# Reading a Nanobody Interface, Mutation by Mutation

The starting design is a 125-residue nanobody that sits against a mostly helical surface of its target, a bacterial DNA-binding transcriptional regulator.

Target sequence: MNNYRTKKLKRLATALLIAKDETQMLNFLRDLCTLEELEELGSRFQVVELLAAGKSYREIAKLAKVSTTTITRISHWLVHGEGGYRAVLSKLKKSKKSAK

Starting nanobody: EVQLVESGGGVVQPGRSLRLSCAASGFNIVFSEMHWVRQAPGKGLEWIGNIEFDGETNYNPSLKSLVTISRDDSTNTLYLQMNSLRAEDTAIYYCAREVLIYDGGTLYWGAIAYWGKGTLVTVSS

Modelled complex:
């Protein structure tokens, strides 16, 4: 009923998977999004990264320039969402070769 | 105020099974990759395994058939199941929290930054 996985969103997801490198992805994101939308998306992911780095909410608020209310909402989604943030974090770490 | 408190250690007979718990506070356990590490008397640290952000587990190849790591998000608790215990499994068992280090570029790696005090497991006849 309230299924956000519409046909048009699925087609967009397929298009995003076509990008072969960071440059192609950045080009597509810039065409798709306003600069404000890009900033918002970047800030959301930065909060996820800082949570995974063990930073306090106060420190994250200063670094990412967001309210603690925003951090709480992102934290809730990291725990209770679709698992997308957690999957990306795992894969980003696995792409590195030398961490002990 | 990050805290990791291991429990479930004690004296156990060879061949038996034991489950260790690690209660985490001050952070949500799903925000970190969590590890089990042990130290036998007079030995160095031995990595047992970990559980990743997405729940995938990895194990020391020498221990893989004997141990299972799991977590319970609702209780913020990490578990280590150990089977077929032997005298050489006598050790202090530590729970450890890995934090993700991001260098400002494109590189991510992890470092173990927080340790529990450990729980002693003694396998003895």
């Amino acid at each position: 009923m309230n299924n956000y996985r519409t046909k048009k969103l699925k087609r967009l997801a397929t298009a995003l998977l076509i990008a072969k490198d960071e440059t192609q992805m950045l080009n597509f994101l810039r065409d798709l999004c306003t600069l404000e939308e890009l900033e918002e998306l970047g800030s959301r992911f930065q909060v996820v990264e800082l949570l995974a780095a063990g930073k306090s909410y106060r420190e994250i608020a200063k670094l990412a320039k967001v309210s603690t209310t925003t951090i709480t909402r992102i934290s809730h989604w990291l725990v209770h969402g679709e698992g997308g943030y957690r999957a990306v974090l795992s894969k980003l770490k696995k792409s590195k070769k030398s961490a002990k | 105020e990050v805290q990791l408190v291991e429990s479930g250690g004690g004296v156990v007979q060879p061949g038996r099974s034991l489950r260790l718990s690690c209660a985490a506070s001050g952070f949500n356990i799903v925000f970190s990759e969590m590890h089990w590490v042990r130290q036998a008397p007079g030995k160095g640290l031995e990595w047992i395994g970990n559980i990743e952000f997405d729940g995938e587990t990895n194990y020391n190849p020498s221990l893989k058939s004997l141990v299972t790591i799991s977590r319970d998000d609702s209780t913020n608790t990490l578990y280590l199941q150990m089977n077929s215990l032997r005298a050489e499994d006598t050790a202090i068992y530590y729970c450890a929290r890995e934090v993700l280090i991001y260098d400002g570029g494109t590189l991510y790696w992890g470092a173990i930054a927080y340790w529990g005090k450990g729980t002693l497991v003694t396998v003895s006849s």

Residues are numbered sequentially along each chain, not by an antibody scheme. All three binding loops reach the target. In CDR1, Val30 and Phe31 meet a hydrophobic patch around target Val79. In CDR2, Phe53 rests against target Ala52, Arg86 and Leu89. In CDR3, Leu100 lies on target Ala52 and Tyr108 hydrogen-bonds to target Glu49. The binder's Glu33 and Glu98 both form salt bridges with target Lys93.

Every structure here, and every verdict on whether a mutation helps or hurts binding, comes from computation rather than experiment.

## 1. L100Y

What happens when Leu100 in CDR3 becomes a larger, aromatic tyrosine? Predicted binding is weaker, so the parent sequence stays. The leucine touches target Ala52 and Lys93 and shares a backbone hydrogen bond with that alanine. The mutant cannot be placed reliably, so its contacts offer no explanation.

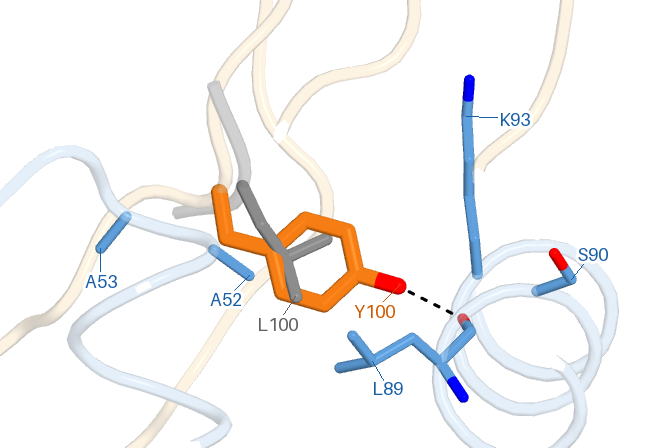
L100Y, with the old side chain in gray, the new one in orange, and target residues including Ala52, Leu89 and Lys93 in blue. Throughout, dashed lines are the polar contacts of just the one model drawn; a bond that most other predictions lack is treated as absent in the text.

## 2. V30I and G110S

Is there room for V30I in CDR1 and G110S in CDR3? The pair is predicted to diminish binding sharply and is dropped. Binder Val30 nestles against target Val79 and Arg86, while binder Gly110 grazes target Lys93. Both mutations add bulk, but without a dependable structure, crowding is only a guess.

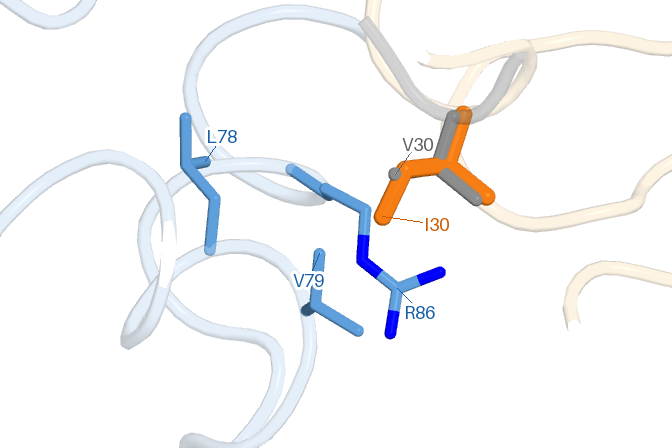
V30I beside target Leu78, Val79 and Arg86.

## 3. V30E and G110E

What about glutamate at both of those positions? Predicted binding is far weaker, and neither mutation is kept. Acids near target Arg86 and Lys93 look complementary, yet no convincing arrangement emerges. A nearby opposite charge does not guarantee a salt bridge.

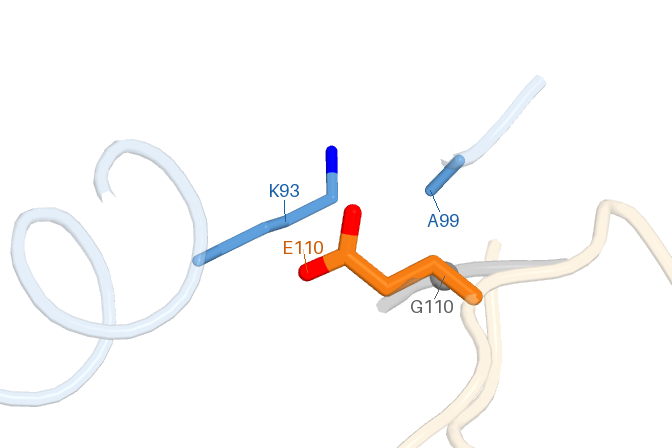
G110E laid onto the parent's pose, near target Lys93 and Ala99.

## 4. F53L

Can leucine stand in for Phe53 in CDR2? This mutation alone is predicted to diminish binding greatly, so phenylalanine stays. Its ring spans target Ala52, Arg86 and Leu89. The mutant's placement is uncertain, but a smaller, branched side chain probably covers that surface less well.

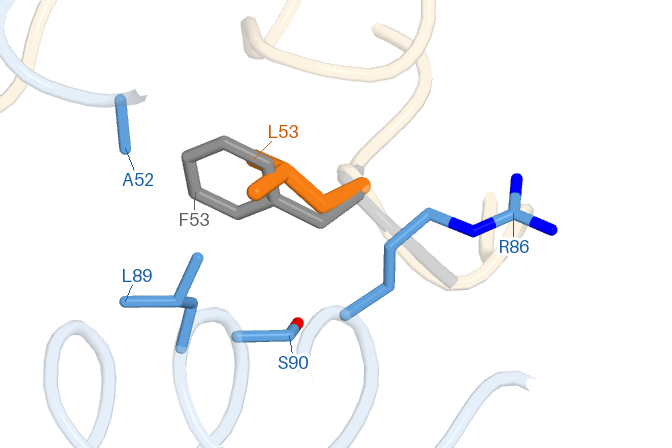
F53L among target Ala52, Arg86, Leu89 and Ser90.

## 5. N28V and G110E

How does G110E fare alongside N28V in CDR1? The mutant has much weaker predicted binding and is set aside. In the parent sequence, Asn28 only brushes target Val79, as Gly110 does target Lys93, and such light contacts do not explain the loss. Every mutant replacing Gly110 so far lacks a clear pose, so its flexibility may matter, though it never changes alone.

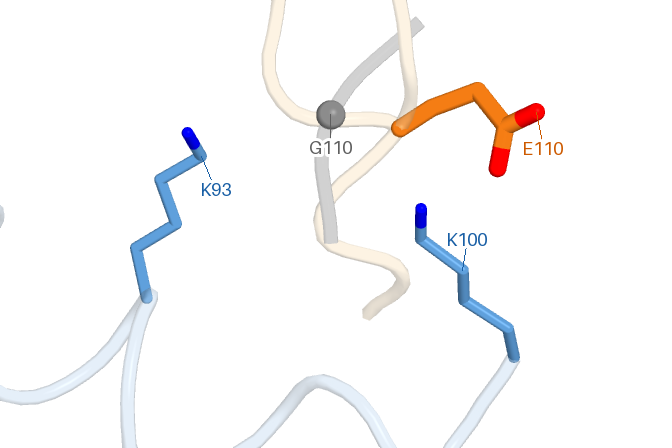
G110E near target Lys93 and Lys100.

## 6. R97K and V99I

Do the conservative CDR3 mutations R97K and V99I make a difference? They are predicted to diminish binding severely, and the parent sequence stands. Binder Arg97 skims target Leu51 and Gly54, and binder Val99 leans on target Ala53. Charge and hydrophobicity are preserved, yet the mutant finds no settled position, which suggests that side-chain shape matters here.

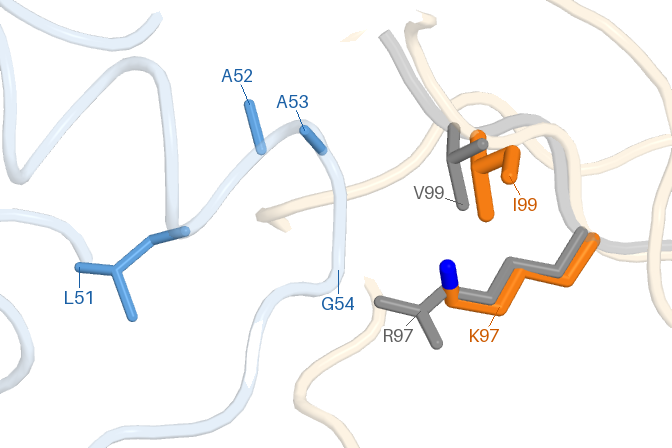
V99I and R97K beside target Leu51, Ala53 and Gly54.

## 7. V30E and F31Y

What if CDR1 becomes more polar through V30E and F31Y? Predicted binding is again far weaker, and both are discarded. Binder Phe31 contacts target Leu51, Ser75, Leu78 and Val79, sharing that valine with binder Val30. Burying a charge and a hydroxyl on this largely oily patch may be costly, although no trustworthy mutant structure confirms it.

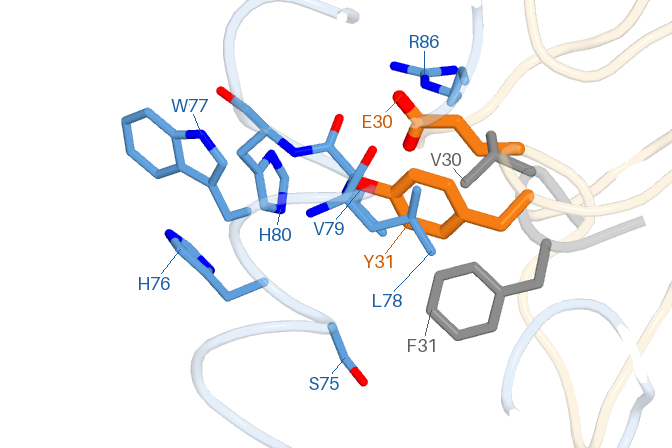
F31Y and V30E laid onto the parent's pose, near target Ser75, Leu78, Val79 and Arg86.

## 8. R97K and I101V

How does R97K behave with another CDR3 partner, I101V? This pair is predicted to diminish binding steeply and is not kept. Binder Ile101 has no lasting target contact, and the mutant cannot be positioned with confidence. Arg97 may support the binder's loop, since both mutants replacing it fare badly, but neither isolates it.

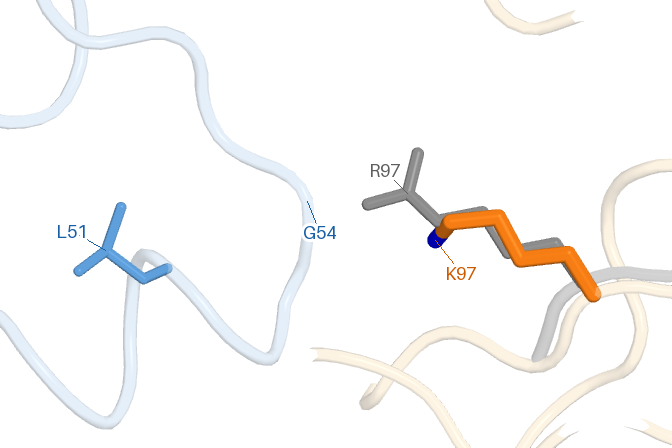
R97K beside target Leu51 and Gly54.

## 9. W109G

What comes of removing a whole tryptophan side chain from CDR3? W109G is predicted to boost binding and joins the parent sequence. The tryptophan only grazes target Lys93, and the glycine lightly touches target Lys93 and Lys97.

The larger changes lie nearby. Binder Tyr102 gains contact with target Leu50, and binder Leu107 with target Glu49, while binder Tyr108 leaves target Glu49 and Leu92. Glycine plausibly frees the loop to settle differently.

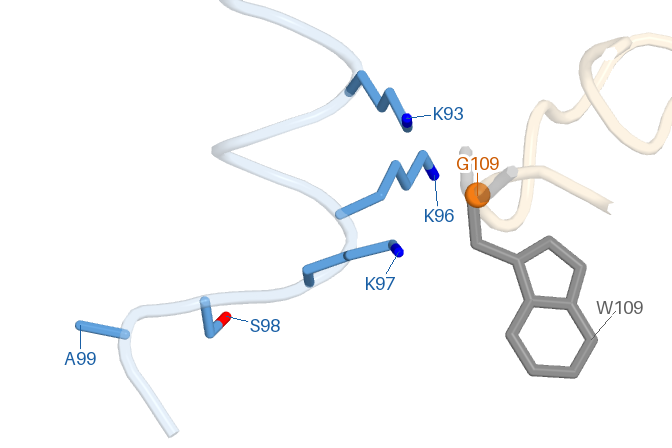
W109G near target Lys93, Lys96 and Lys97.

## 10. F31I and L107Y

Suppose CDR1 loses a ring through F31I while CDR3 gains one through L107Y? Predicted binding is stronger, and both carry forward. Of the phenylalanine's contacts, Ile31 keeps only target Leu78. Binder position 107 trades target Glu49 for a glancing touch on target Lys97.

Elsewhere, binder Leu100 reaches target Ala53 and binder Tyr108 regains its hydrogen bond to target Glu49, while framework Asp73 loses its salt bridge to target Arg86. These mixed changes do not clearly explain the gain.

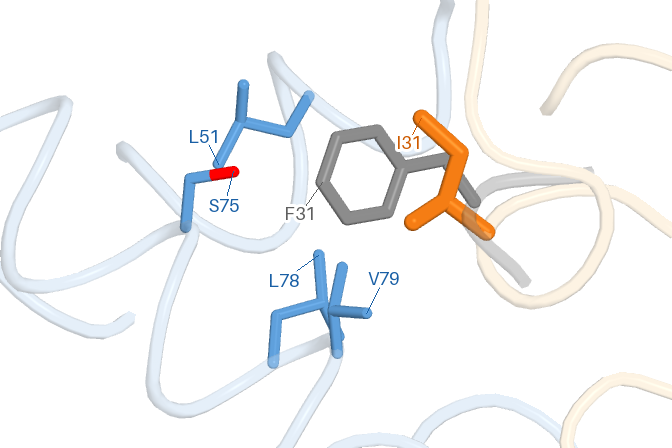
F31I beside target Leu51, Ser75, Leu78 and Val79.

## 11. V99L and G105N

How does CDR3 respond to V99L with G105N? Together they are predicted to boost binding, giving a new parent sequence. Leu99 extends the valine's contact with target Ala53 to target Gly54, while Asn105, like the glycine, makes no stable contact. Binder Gly104 gains a backbone hydrogen bond to target Gln46, and binder Tyr108 disengages. Either longer reach or a reshaped loop could be responsible.

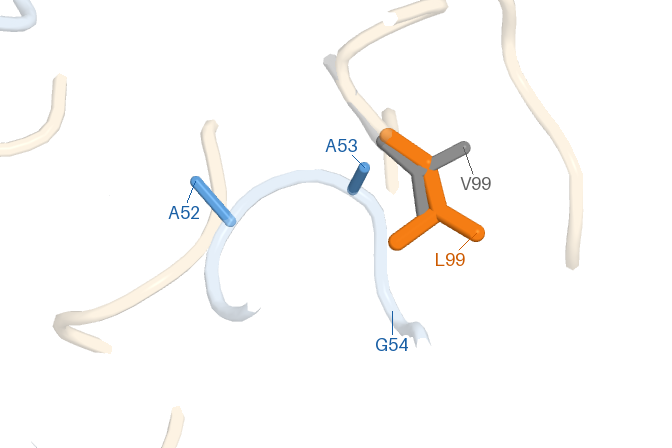
V99L against target Ala52, Ala53 and Gly54.

## 12. Y107F and A113V

What follows from making CDR3 more hydrophobic with Y107F and A113V? Predicted binding weakens, and the parent sequence is retained. There, Tyr107 now rests on target Lys96. Phe107 instead lies against target Glu49, Leu50 and Ala53, with a backbone hydrogen bond to that lysine. Binder position 113 has no steady contact either way.

Meanwhile, binder Tyr102 loses target Gln46 and Glu49, and binder Gly104 loses its hydrogen bond. One residue's gains may come at its neighbors' expense.

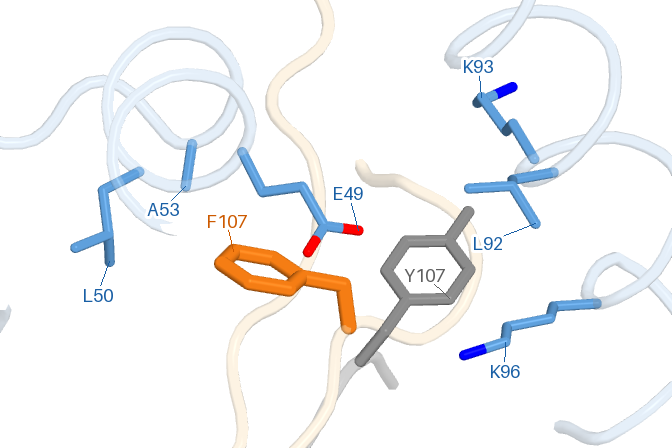
Y107F among target Glu49, Leu50, Ala53 and Lys96.

## 13. E98R and L100I

What do a charge reversal, E98R, and a change of branching, L100I, do in CDR3? They are predicted to diminish binding drastically and are left behind. Binder Glu98 pairs with target Lys93, which an arginine would probably repel. Isoleucine might also disturb the backbone hydrogen bond to target Ala52. The mutant's pose is too uncertain to check either idea.

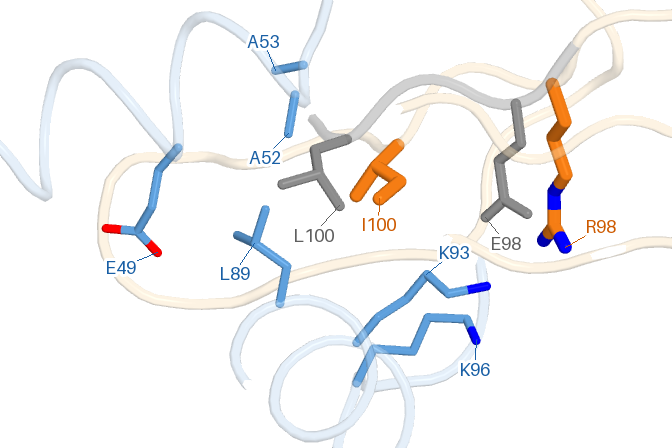
L100I and E98R near target Ala52, Ala53 and Lys93.

## 14. N28S and F53L

How does F53L fare in this newer background, joined by N28S in CDR1? Predicted binding is weaker, so neither is adopted. Ser28 touches target Val79, as the asparagine now does. Leu53 keeps target Arg86, Leu89 and Ser90 but gives up target Ala52 and Lys93, again suggesting that the ring's breadth matters.

The nanobody also shifts. Its Leu100 and Tyr108 pick up target Glu49, but its Asp54 loses a hydrogen bond to target Ser90, and its Tyr102 leaves target Gln46 and Leu50.

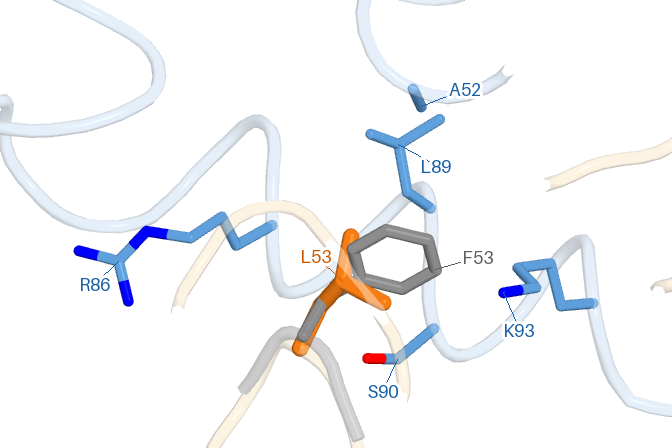
F53L among target Ala52, Arg86, Leu89 and Lys93.

## 15. E33P and L100Y

What happens when L100Y returns with E33P in CDR1? The combination is predicted to boost binding and enters the parent sequence. Tyr100 keeps the backbone bond to target Ala52, adds contact with target Leu89 and hydrogen-bonds to target Glu49, although it and binder Leu99 both leave target Ala53.

Pro33 still touches target Lys93 but cannot form a salt bridge, and binder Glu52 takes over, switching from target Lys94. Since tyrosine alone is unfavorable in the starting design, its value seems to depend on the proline, the intervening mutations or both.

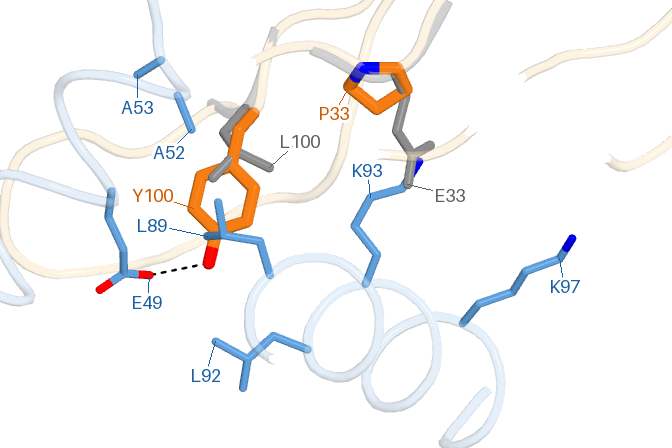
L100Y and E33P near target Glu49, Ala52, Leu89 and Lys93.

## 16. D54E and Y102I

Does the interface accept a longer acid in CDR2, D54E, together with Y102I in CDR3? Predicted binding is far weaker, and the parent sequence holds. Asp54 fits against target Ser90 with both backbone and side-chain hydrogen bonds, whereas Glu54 keeps only the side-chain bond. Tyr102 covers target Gln46, Glu49 and Leu50, but Ile102 reaches only the glutamate.

Binder Leu99 regains target Ala53, yet binder Phe53 loses target Lys93 and binder Gly104 loses target Gln46. Either mutation could drive the decline.

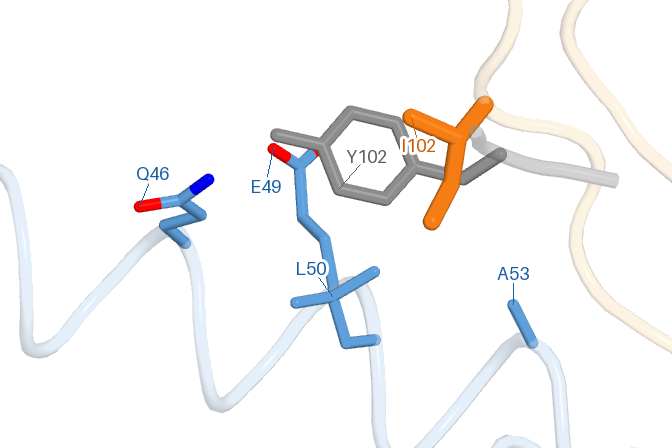
Y102I beside target Gln46, Glu49 and Leu50.

## What this target wants from a binder

The best design is mutant 15, which carries F31I, E33P, V99L, L100Y, G105N, L107Y and W109G. Its predicted binding is far stronger than the starting design's, and its interface is modelled with confidence.

Final nanobody: EVQLVESGGGVVQPGRSLRLSCAASGFNIVISPMHWVRQAPGKGLEWIGNIEFDGETNYNPSLKSLVTISRDDSTNTLYLQMNSLRAEDTAIYYCARELYIYDGNTYYGGAIAYWGKGTLVTVSS

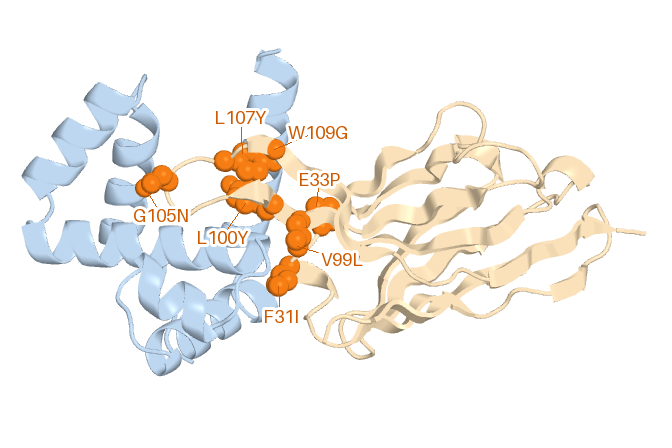
The final complex, with the target in pale blue, the binder in pale orange and the side chains that differ from the start as orange spheres.

The predictions favor broad aromatic side chains against the target's helices. The clearest case is binder Phe53, across target Ala52, Arg86, Leu89 and Lys93. In this background, the binder's Tyr100 and Tyr102 add rings beside target Glu49, while its aliphatic Val30 and Ile31 suit target Val79 and Leu78.

Around that core, the predictions favor well-placed acids: binder Glu52 and Glu98 at target Lys93, binder Glu56 at target Lys94, and the binder's short Asp54 at target Ser90. They also prefer glycine to tryptophan at CDR3 position 109.

They disfavor leucine at binder position 53. With less certainty, because these mutations come only in pairs, they also disfavor replacing the binder's Val30, Arg97 or Gly110, reversing the charge of its Glu98, lengthening its Asp54 or removing the ring of its Tyr102.